Our starting design was an antibody Fv directed at a DUF2190 family protein, and it sat against a patch of the target's strands and their adjoining loops.

The target: MKNFIQEGRYLTVPAPYNVEAGDGLQVGQIFGVAAEAALSGDDVDIDTNGAYELDKAPSQAWGLGALVYWDDTNKYCTTTASGNLLIGAATAVVAGGAGDTLGSVRLNGSARANEAV

The starting design: VH: QVQLVQSGAEVKETGESLNISCKVSGNGFLLNWFSWVRQMPGNGLEWMGRILPFIDMINYRPSFQGHVTISADKSTSTAYLQWRSLKASDTAMYYCARGEPEQEEDQSVGTIMDIWGQGTMVTVSS VL: EIVMTQSPLTLPVTPGAPASISCRSSQSVQLSEDYNLLDWYLQKPGQSPQLLIYLASNRFSGVPDRFSGSGSGTDFTLKISRVEAEDVGVYYCMQNLELIDFGQGTRLEIK

Co-folded model of the target and the binder:
């Protein structure tokens, strides 16, 4: 393939902050899960597809199949659309207590369509 | 305005394959769930499964998993319900319905079936 | 699967009289303190279903205010304050917390 750079599921991006393996991160309109730890500014491979348990907005219950967005200010997943990047859908119900800070998300595999018009 | 237009009535024999369609006119195909709902003659509504075309995420009612296939074609904004091998018990009316996210205080808290297709009658004779 | 049980299954009503339909779920459909994922649908004769009530108590756009929903957890009620001839049909409750399950339906009839 003459203009192939890398597979679209896994991308190499500059880490926007220090990350550990399994952390979610957004660069521009791309979201993925870090495959390894990296310091801010260093390259890190991210998985843009698959299903992951990720940090979730506290005090926010999720229904199965709810659309899930990344809040790049608070660095967690949320069902609140405004100002946040659509990243996939919830794969399980999550309770809405203050201590319910993890949710399961099926990622969409591509940069998107959440920009305001 | 959004409409769901389903394919026409089908008369089939057991063992035949079938693909029925639900075409979405207007906007709103990618980011909404689309459900298939069965209604056997003289009976109530039975949810079969749904698809979110955005990510091709599919949920099936377990009793239908393996018997039917739900799919979507993004380029034509069309959802499909498919049988590889029909049974006489598949005789029913089949509805497609759009599952729009319920919104409260800028949050998606569930889904509603706000728009329904006209139904596709499928008759399967042995 | 969550079993949704409606009562009565058939409801004959004199025009102008109130009607009440019960829906019970085999397990809670409450997502949070404020949200019960329970909807009500009406299927008029020869028609596709239509949404009446969502989140247990919210009337969908265009639904007359004689329809009201209430309840939480596992017990829900749809009320019609004064039944009109156009209200004839089959009423279904539906949960959407864990996938989707319909009740068996309540057929409202004018007697």
């Amino acid at each position: 393939m003459k203009n192939f750079i890398q597979e679209g599921r896994y991308l190499t991006v500059p880490a926007p902050y220090n990350v550990e393996a399994g952390d979610g991160l957004q660069v521009g309109q791309i979201f993925g899960v870090a495959a390894e730890a990296a310091l801010s500014g260093d390259d890190v491979d991210i998985d843009t597809n698959g299903a992951y348990e990720l940090d979730k907005a506290p005090s926010q219950a999720w229904g199965l199949g709810a659309l899930v967005y990344w809040d790049d200010t608070n660095k967690y997943c949320t069902t609140t659309a405004s100002g946040n990047l659509l990243i996939g859908a919830a794969t399980a119900v999550v309770a809405g207590g203050a201590g319910d800070t993890l949710g399961s998300v099926r990622l969409n595999g591509s940069a998107r369509a959440n920009e305001a018009v | 305005q959004v409409q769901l237009v389903q394919s026409g009535a089908e008369v089939k024999e057991t063992g035949e394959s079938l693909n029925i369609s639900c075409k979405v006119s207007g906007n709103g195909f990618l980011l909404n769930w689309f459900s298939w709902v069965r209604q056997m003659p003289g009976n109530g509504l039975e949810w079969m499964g749904r698809i979110l075309p955005f990510i091709d995420m599919i949920n099936y009612r377990p009793s239908f998993q393996g018997h039917v296939t739900i799919s979507a074609d993004k380029s034509t904004s069309t959802a499909y319900l498919q049988w590889r091998s029909l049974k006489a018990s598949d005789t029913a009316m089949y509805y497609c319905a759009r599952g729009e996210p319920e919104q409260e205080e800028d949050q998606s808290v569930g889904t509603i079936m706000d728009i329904w297709g006209q139904g596709t009658m499928v008759t399967v004779s042995s | 699967e969550i079993v949704m049980t409606q009562s009565p299954l058939t409801l004959p009503v004199t025009p102008g009289a109130p009607a009440s339909i019960s829906c019970r779920s085999s397990q809670s459909v409450q997502l949070s303190e404020d949200y019960n994922l329970l909807d009500w649908y009406l299927q008029k004769p020869g028609q596709s279903p239509q949404l009446l009530i969502y989140l247990a108590s919210n009337r969908f756009s265009g639904v007359p205010d004689r329809f009201s929903g209430s309840g939480s957890g596992t017990d829900f009620t749809l009320k019609i304050s004064r039944v009109e001839a156009e209200d004839v049909g089959v009423y279904y409750c539906m949960q959407n917390l864990e996938l989707i399950d319909f009740g068996q339906g309540t057929r409202l009839e004018i007697k």

The structures came from modelling, and all binding effects were predicted from them, not measured. Numbering runs sequentially along each chain, without an antibody scheme.

The heavy chain made most of the contact. In CDR-H2, L52 rested on target L67, F54 on target L86, G88 and N108, and I55 on target R106 and N108. Heavy-chain W33 and R50 hydrogen-bonded to the target backbone at G65 and L64, respectively. Light-chain L31 lay against target A61 and W62, and light-chain L97 against target V93.

## Mutant 1

We began with heavy-chain Q107G and light-chain N36S. The glutamine, in CDR-H3, had leaned on target Q60, while the asparagine had no lasting contact. The predicted call was enhanced binding, and this became the template.

The glycine only grazed the target, but its neighbours, heavy-chain D106 and S108, gained backbone-to-backbone hydrogen bonds with target A61. Heavy-chain R50 lost its bond to target L64. Glycine's flexibility may have let the loop settle closer, though the changes were not tested separately.

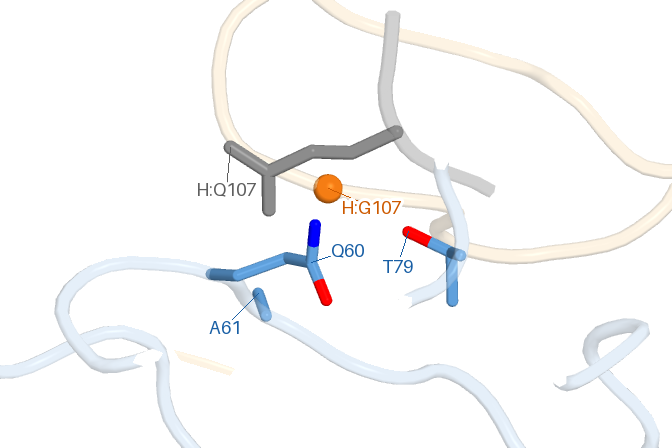
Heavy-chain Q107G near target Q60, A61 and T79, with the old binder laid onto the new pose, the old side chain gray, the new residue orange and the target blue. Here and below, any dashes link polar atoms that lie close in one sampled model; the text follows the consensus of the predictions, so the two can differ.

## Mutant 2

The binder was next altered by heavy-chain E102I and V109L and light-chain E33D. Only the valine had reached the target, brushing A61 and G63. The predicted grip was thereby tightened, and all three changes joined the template.

Heavy-chain L109 just brushed target A61, and the other new residues found no steady partner. Elsewhere, light-chain L99 settled onto target L64, while some packing on target A61, W62 and R106 was lost. These contacts did not clearly explain the gain.

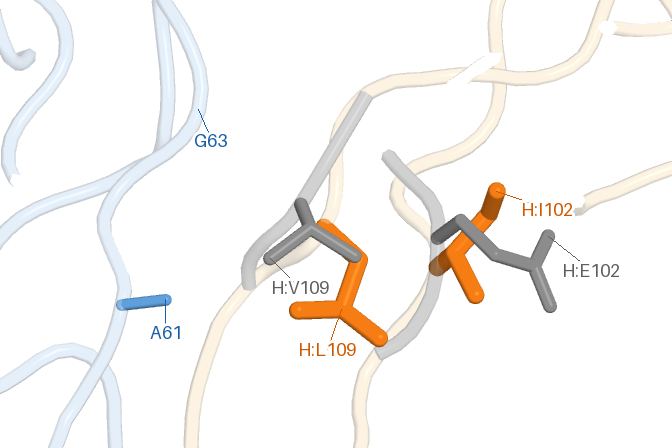
Heavy-chain V109L and E102I, with target A61 and G63.

## Mutant 3

Heavy-chain L30F and L52G and light-chain L97F replaced leucines that had touched target A116, L67 and V93, respectively. Where these changes were made, computed affinity fell sharply.

The phenylalanines kept the old partners, but the glycine left target L67, and heavy-chain L31 and F54 came off target L86. Removing the heavy-chain L52 side chain plausibly undermined this hydrophobic cluster.

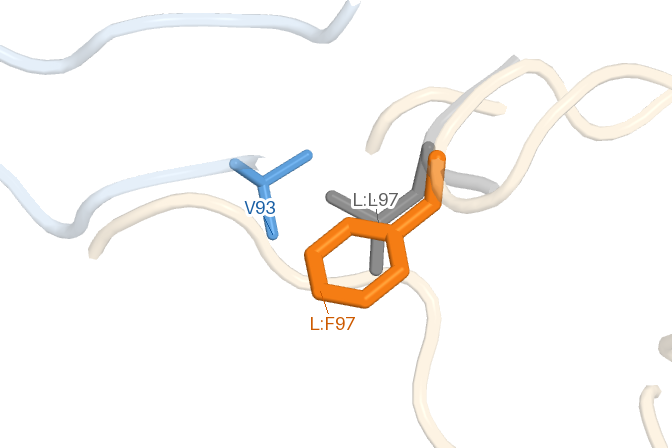
Light-chain L97F, with target V93.

## Mutant 4

Next came heavy-chain L31F and S108G with light-chain L99Y. The leucines had rested on target L86 and L64, respectively; the serine had touched target T79 and bonded through its backbone to A61 and G63. The bottom line was essentially unaffected predicted binding, so the template stayed.

The aromatic rings kept the leucines' partners. The glycine lost target T79 but retained the hydrogen bonds, suggesting that the backbone mattered more here than the serine hydroxyl.

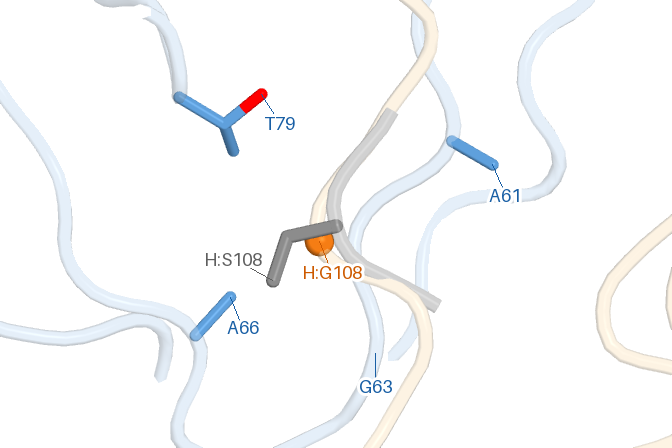
Heavy-chain S108G, with target A61, G63, A66 and T79.

## Mutant 5

Heavy-chain L52D and S108A changed the leucine on target L67 and the serine paired with target A61 and G63. With these in place, the target was predicted to be engaged far worse than by the template.

No reliable pose emerged. Putting a carboxylate against a hydrophobic patch is costly and seemed a likely cause, although the alanine could have contributed.

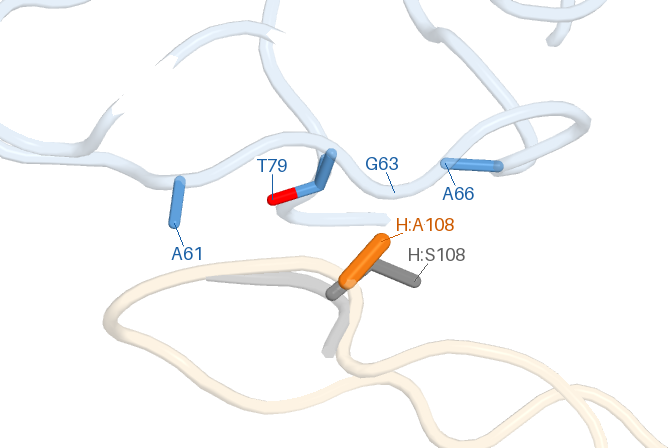
Heavy-chain S108A, with target A61, G63, A66 and T79.

## Mutant 6

We then looked at heavy-chain S108P, at that same backbone-pairing serine, and light-chain E98Q, where the glutamate had no steady contact. The prediction was reduced binding.

The glutamine skimmed target V93. The proline still touched target T79, but its backbone bonds were gone, as was that of heavy-chain D106. Proline lacks an amide hydrogen and restricts the backbone, which probably spoiled the pairing.

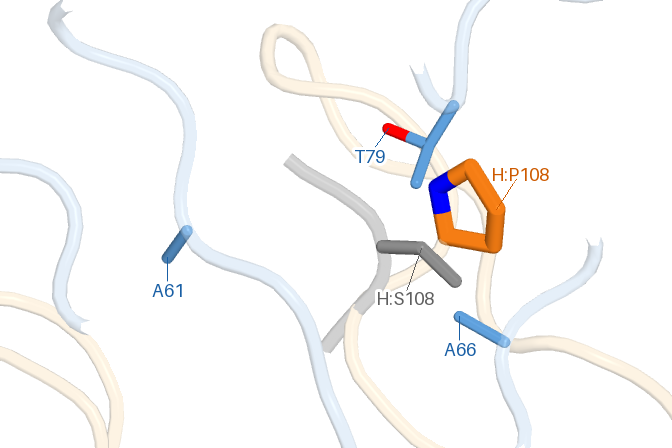
Heavy-chain S108P, with target A61, A66 and T79.

## Mutant 7

The template was altered by heavy-chain S108Y and light-chain L31F. The serine had paired with target A61 and G63, and the leucine had lain on target A61 and V93. The modelled grip was greatly loosened.

Both rings reached target W62, but the tyrosine lost the backbone bond to target G63, and light-chain L97 left target V93. Two bulky residues may have crowded the same stretch of target.

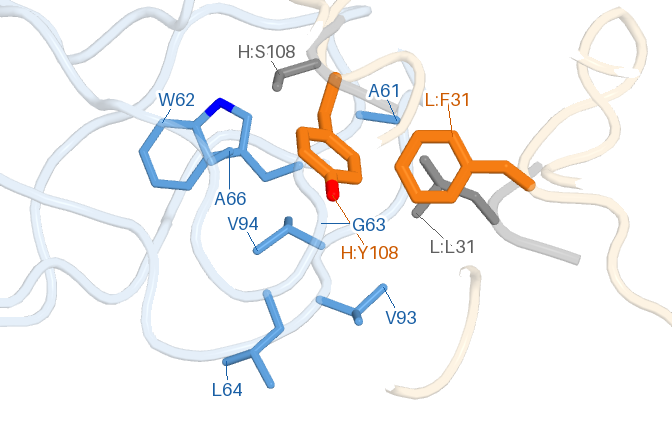
Heavy-chain S108Y and light-chain L31F, with target A61, W62, G63, A66 and V93.

## Mutant 8

This mutant combined heavy-chain E104D and G107K with the light-chain reversion S36N. Only the glycine had met the target, lightly, at Q60, A61 and T79. Where these changes were made, predicted affinity dropped steeply.

The lysine made only glancing contacts, and heavy-chain D106 traded its backbone bond with target A61 for one to T79. This fitted the idea that glycine had helped position the loop, without isolating its effect.

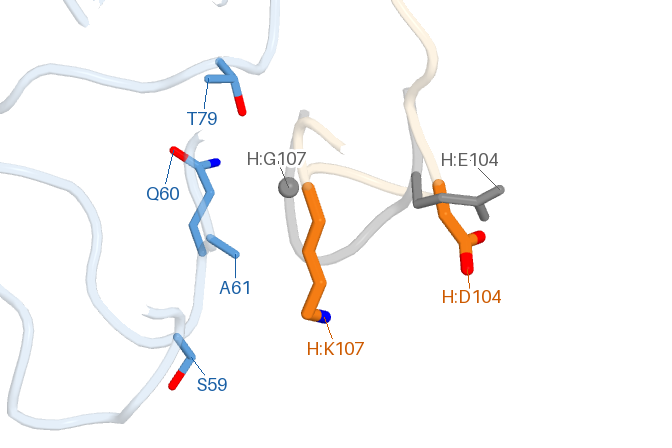
Heavy-chain G107K and E104D, with target S59, Q60, A61 and T79.

## Mutant 9

Heavy-chain S108N and light-chain L31T again changed the serine beside target A61 and G63 and the leucine on target A61 and V93. The bottom line was much poorer predicted binding.

The binder could not be placed with confidence, leaving no contacts to interpret. Asparagine may have fitted badly, or threonine may have offered too little hydrophobic surface.

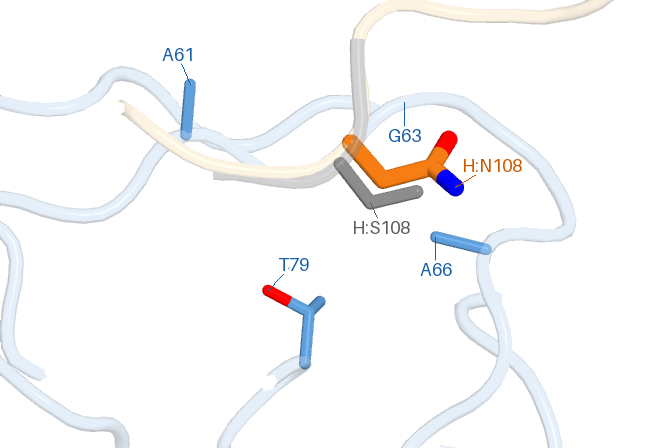
Heavy-chain S108N, with target A61, G63, A66 and T79.

## Mutant 10

Heavy-chain F54R replaced the ring covering target L67, L86, G88 and N108, and light-chain L31Y replaced the leucine on target A61 and V93. With this pair in place, computed engagement was far weaker than the template's.

There was no trustworthy pose. A charged arginine would be expected to suit that largely nonpolar surface poorly, but the tyrosine was also a suspect.

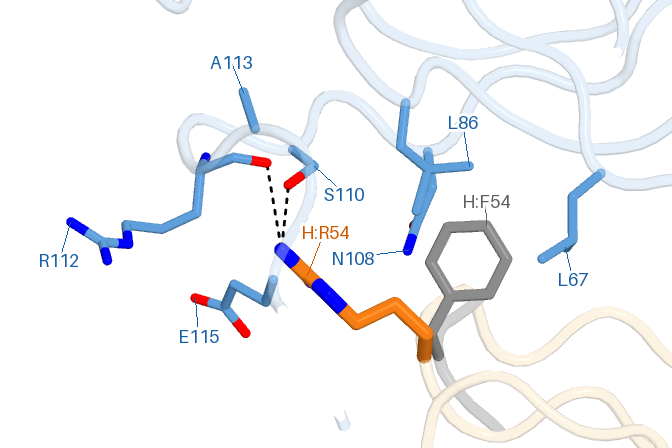
Heavy-chain F54R, with target L67, L86, N108 and R112.

## Mutant 11

We next looked at heavy-chain R50T and D106I and light-chain L31I. The arginine had grazed target L64, the aspartate's backbone had bonded to target A61, and the leucine had touched target A61 and V93. The predicted call was weaker binding.

Both isoleucines preserved the old contacts, but the threonine made none that lasted. Light-chain L99 came off target L64, and heavy-chain L52 and M57 off target L67 and R106. The long arginine may have supported the surrounding packing.

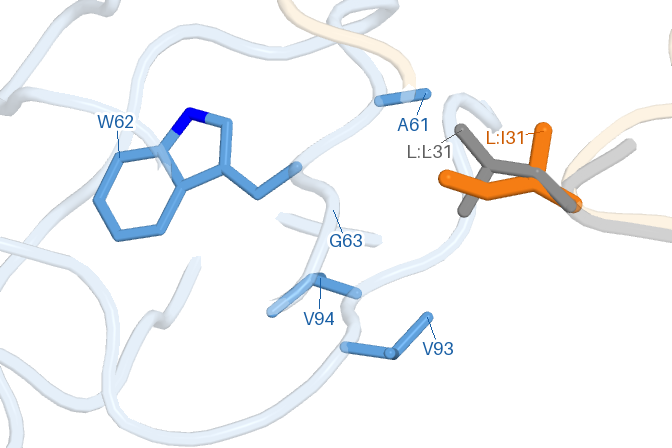
Light-chain L31I, with target A61, W62, G63, V93 and V94.

## Mutant 12

Here the binder was altered by heavy-chain D106E and T111D. The aspartate had paired with the backbone of target A61, and the threonine had no steady partner. The predicted grip tightened, and both changes entered the template.

The glutamate kept the same backbone bond, and the new aspartate made no lasting contact. Electrostatics or loop shape might have been responsible; the contacts did not say.

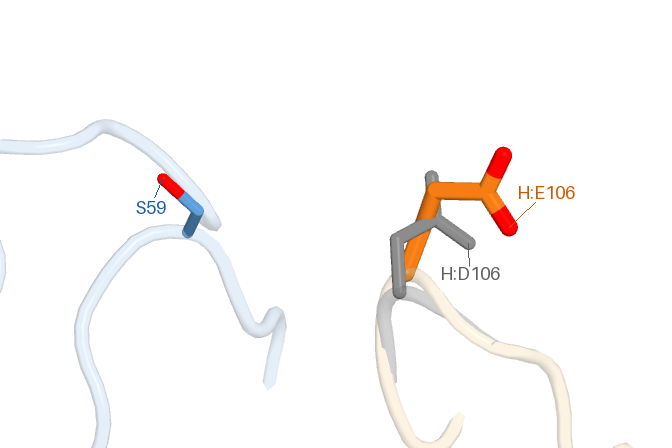
Heavy-chain D106E, with target S59.

## Mutant 13

Heavy-chain L30K changed a leucine with no steady contact in the new template, and light-chain L31Y changed one resting on target A61. Where both were made, expected affinity plunged.

No dependable pose was found. Both mutants carrying this tyrosine had now behaved alike, suggesting a poor fit for the ring, though it never appeared alone.

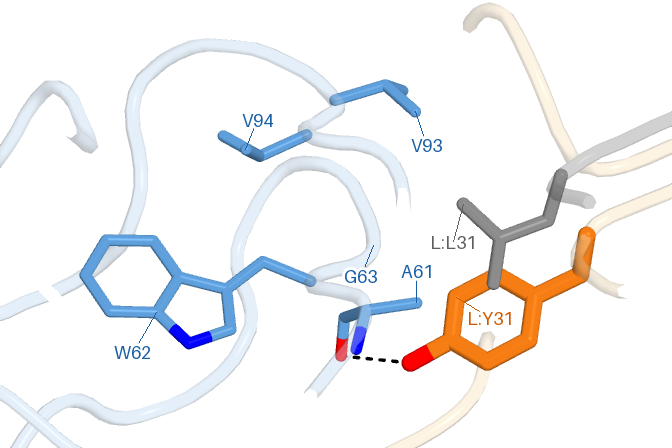
Light-chain L31Y, with target A61, W62, G63, V93 and V94.

## Mutant 14

Heavy-chain M57F came with the heavy-chain reversion E106D. The methionine had lain against target R106, and the glutamate's backbone had bonded to target A61. The bottom line was far poorer computed binding.

The aspartate kept that bond, but the phenylalanine sat on target L64 and T91. Heavy-chain W33 switched its hydrogen bond from target G65 to L64, heavy-chain R50 lost its bond to that leucine, and heavy-chain L52 left target L67. The rigid ring probably displaced its neighbours, though the reversion may also have cost something.

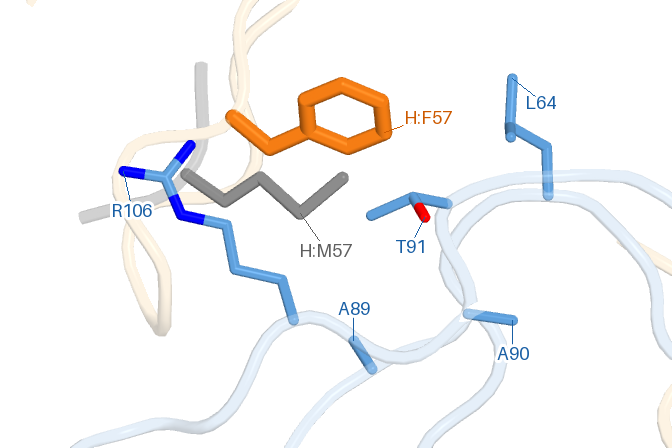
Heavy-chain M57F, with target L64, A89, A90, T91 and R106.

## Mutant 15

Heavy-chain D56H and Q103H replaced residues that had only skimmed target R106 and T79, respectively. With these in place, predicted engagement was far worse than the template's.

Heavy-chain H56 still skimmed target R106, while H103 had no steady contact. Losing a negative charge near that arginine may have hurt, but such faint contacts did not explain so large a drop.

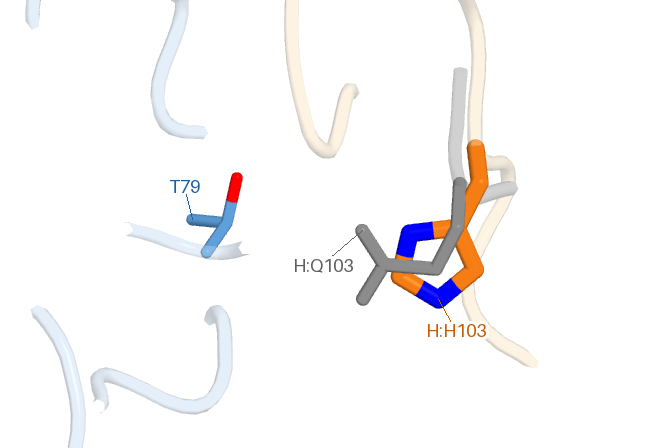
Heavy-chain Q103H, with target T79.

## What this target wanted

The best design was mutant 12, predicted to bind far better than the start, with a moderately confident interface. It carried heavy-chain E102I, D106E, Q107G, V109L and T111D, and light-chain E33D and N36S.

Its sequence: VH: QVQLVQSGAEVKETGESLNISCKVSGNGFLLNWFSWVRQMPGNGLEWMGRILPFIDMINYRPSFQGHVTISADKSTSTAYLQWRSLKASDTAMYYCARGEPIQEEEGSLGDIMDIWGQGTMVTVSS VL: EIVMTQSPLTLPVTPGAPASISCRSSQSVQLSDDYSLLDWYLQKPGQSPQLLIYLASNRFSGVPDRFSGSGSGTDFTLKISRVEAEDVGVYYCMQNLELIDFGQGTRLEIK

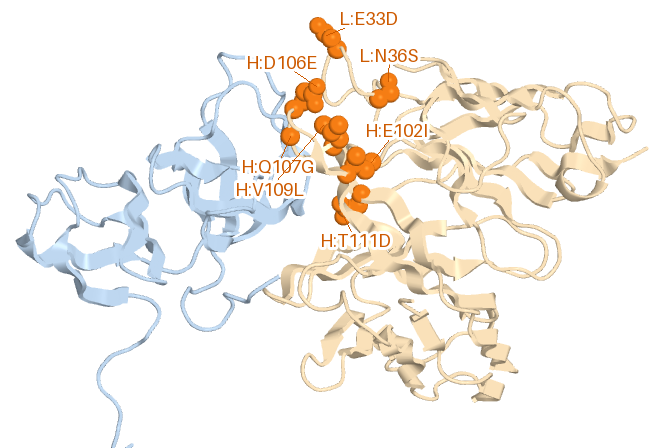
The whole final complex, with the target pale blue, the binder pale orange and side chains that differ from the start as orange spheres.

Because changes always came in groups, the lessons for single positions remained inferences. The predictions favored hydrophobic heavy-chain L31, L52 and F54 over target L67 and L86, with heavy-chain I55 and a flexible M57 against target R106. They favored keeping heavy-chain W33 and R50 as hydrogen-bond donors to the target backbone.

In CDR-H3, they favored backbone pairing of heavy-chain 106 and 108 with target A61 and G63, with glycine at 107 and serine or glycine at 108. Light-chain leucines at 31, 97 and 99 completed the interface on target A61, V93 and L64.

The predictions disfavored designs with charge or lost bulk at heavy-chain 52, charge at 54, a ring at 57, lysine at 107, proline or larger residues at 108, or histidines at both 56 and 103. Every mutant that replaced light-chain L31 was also predicted to bind worse.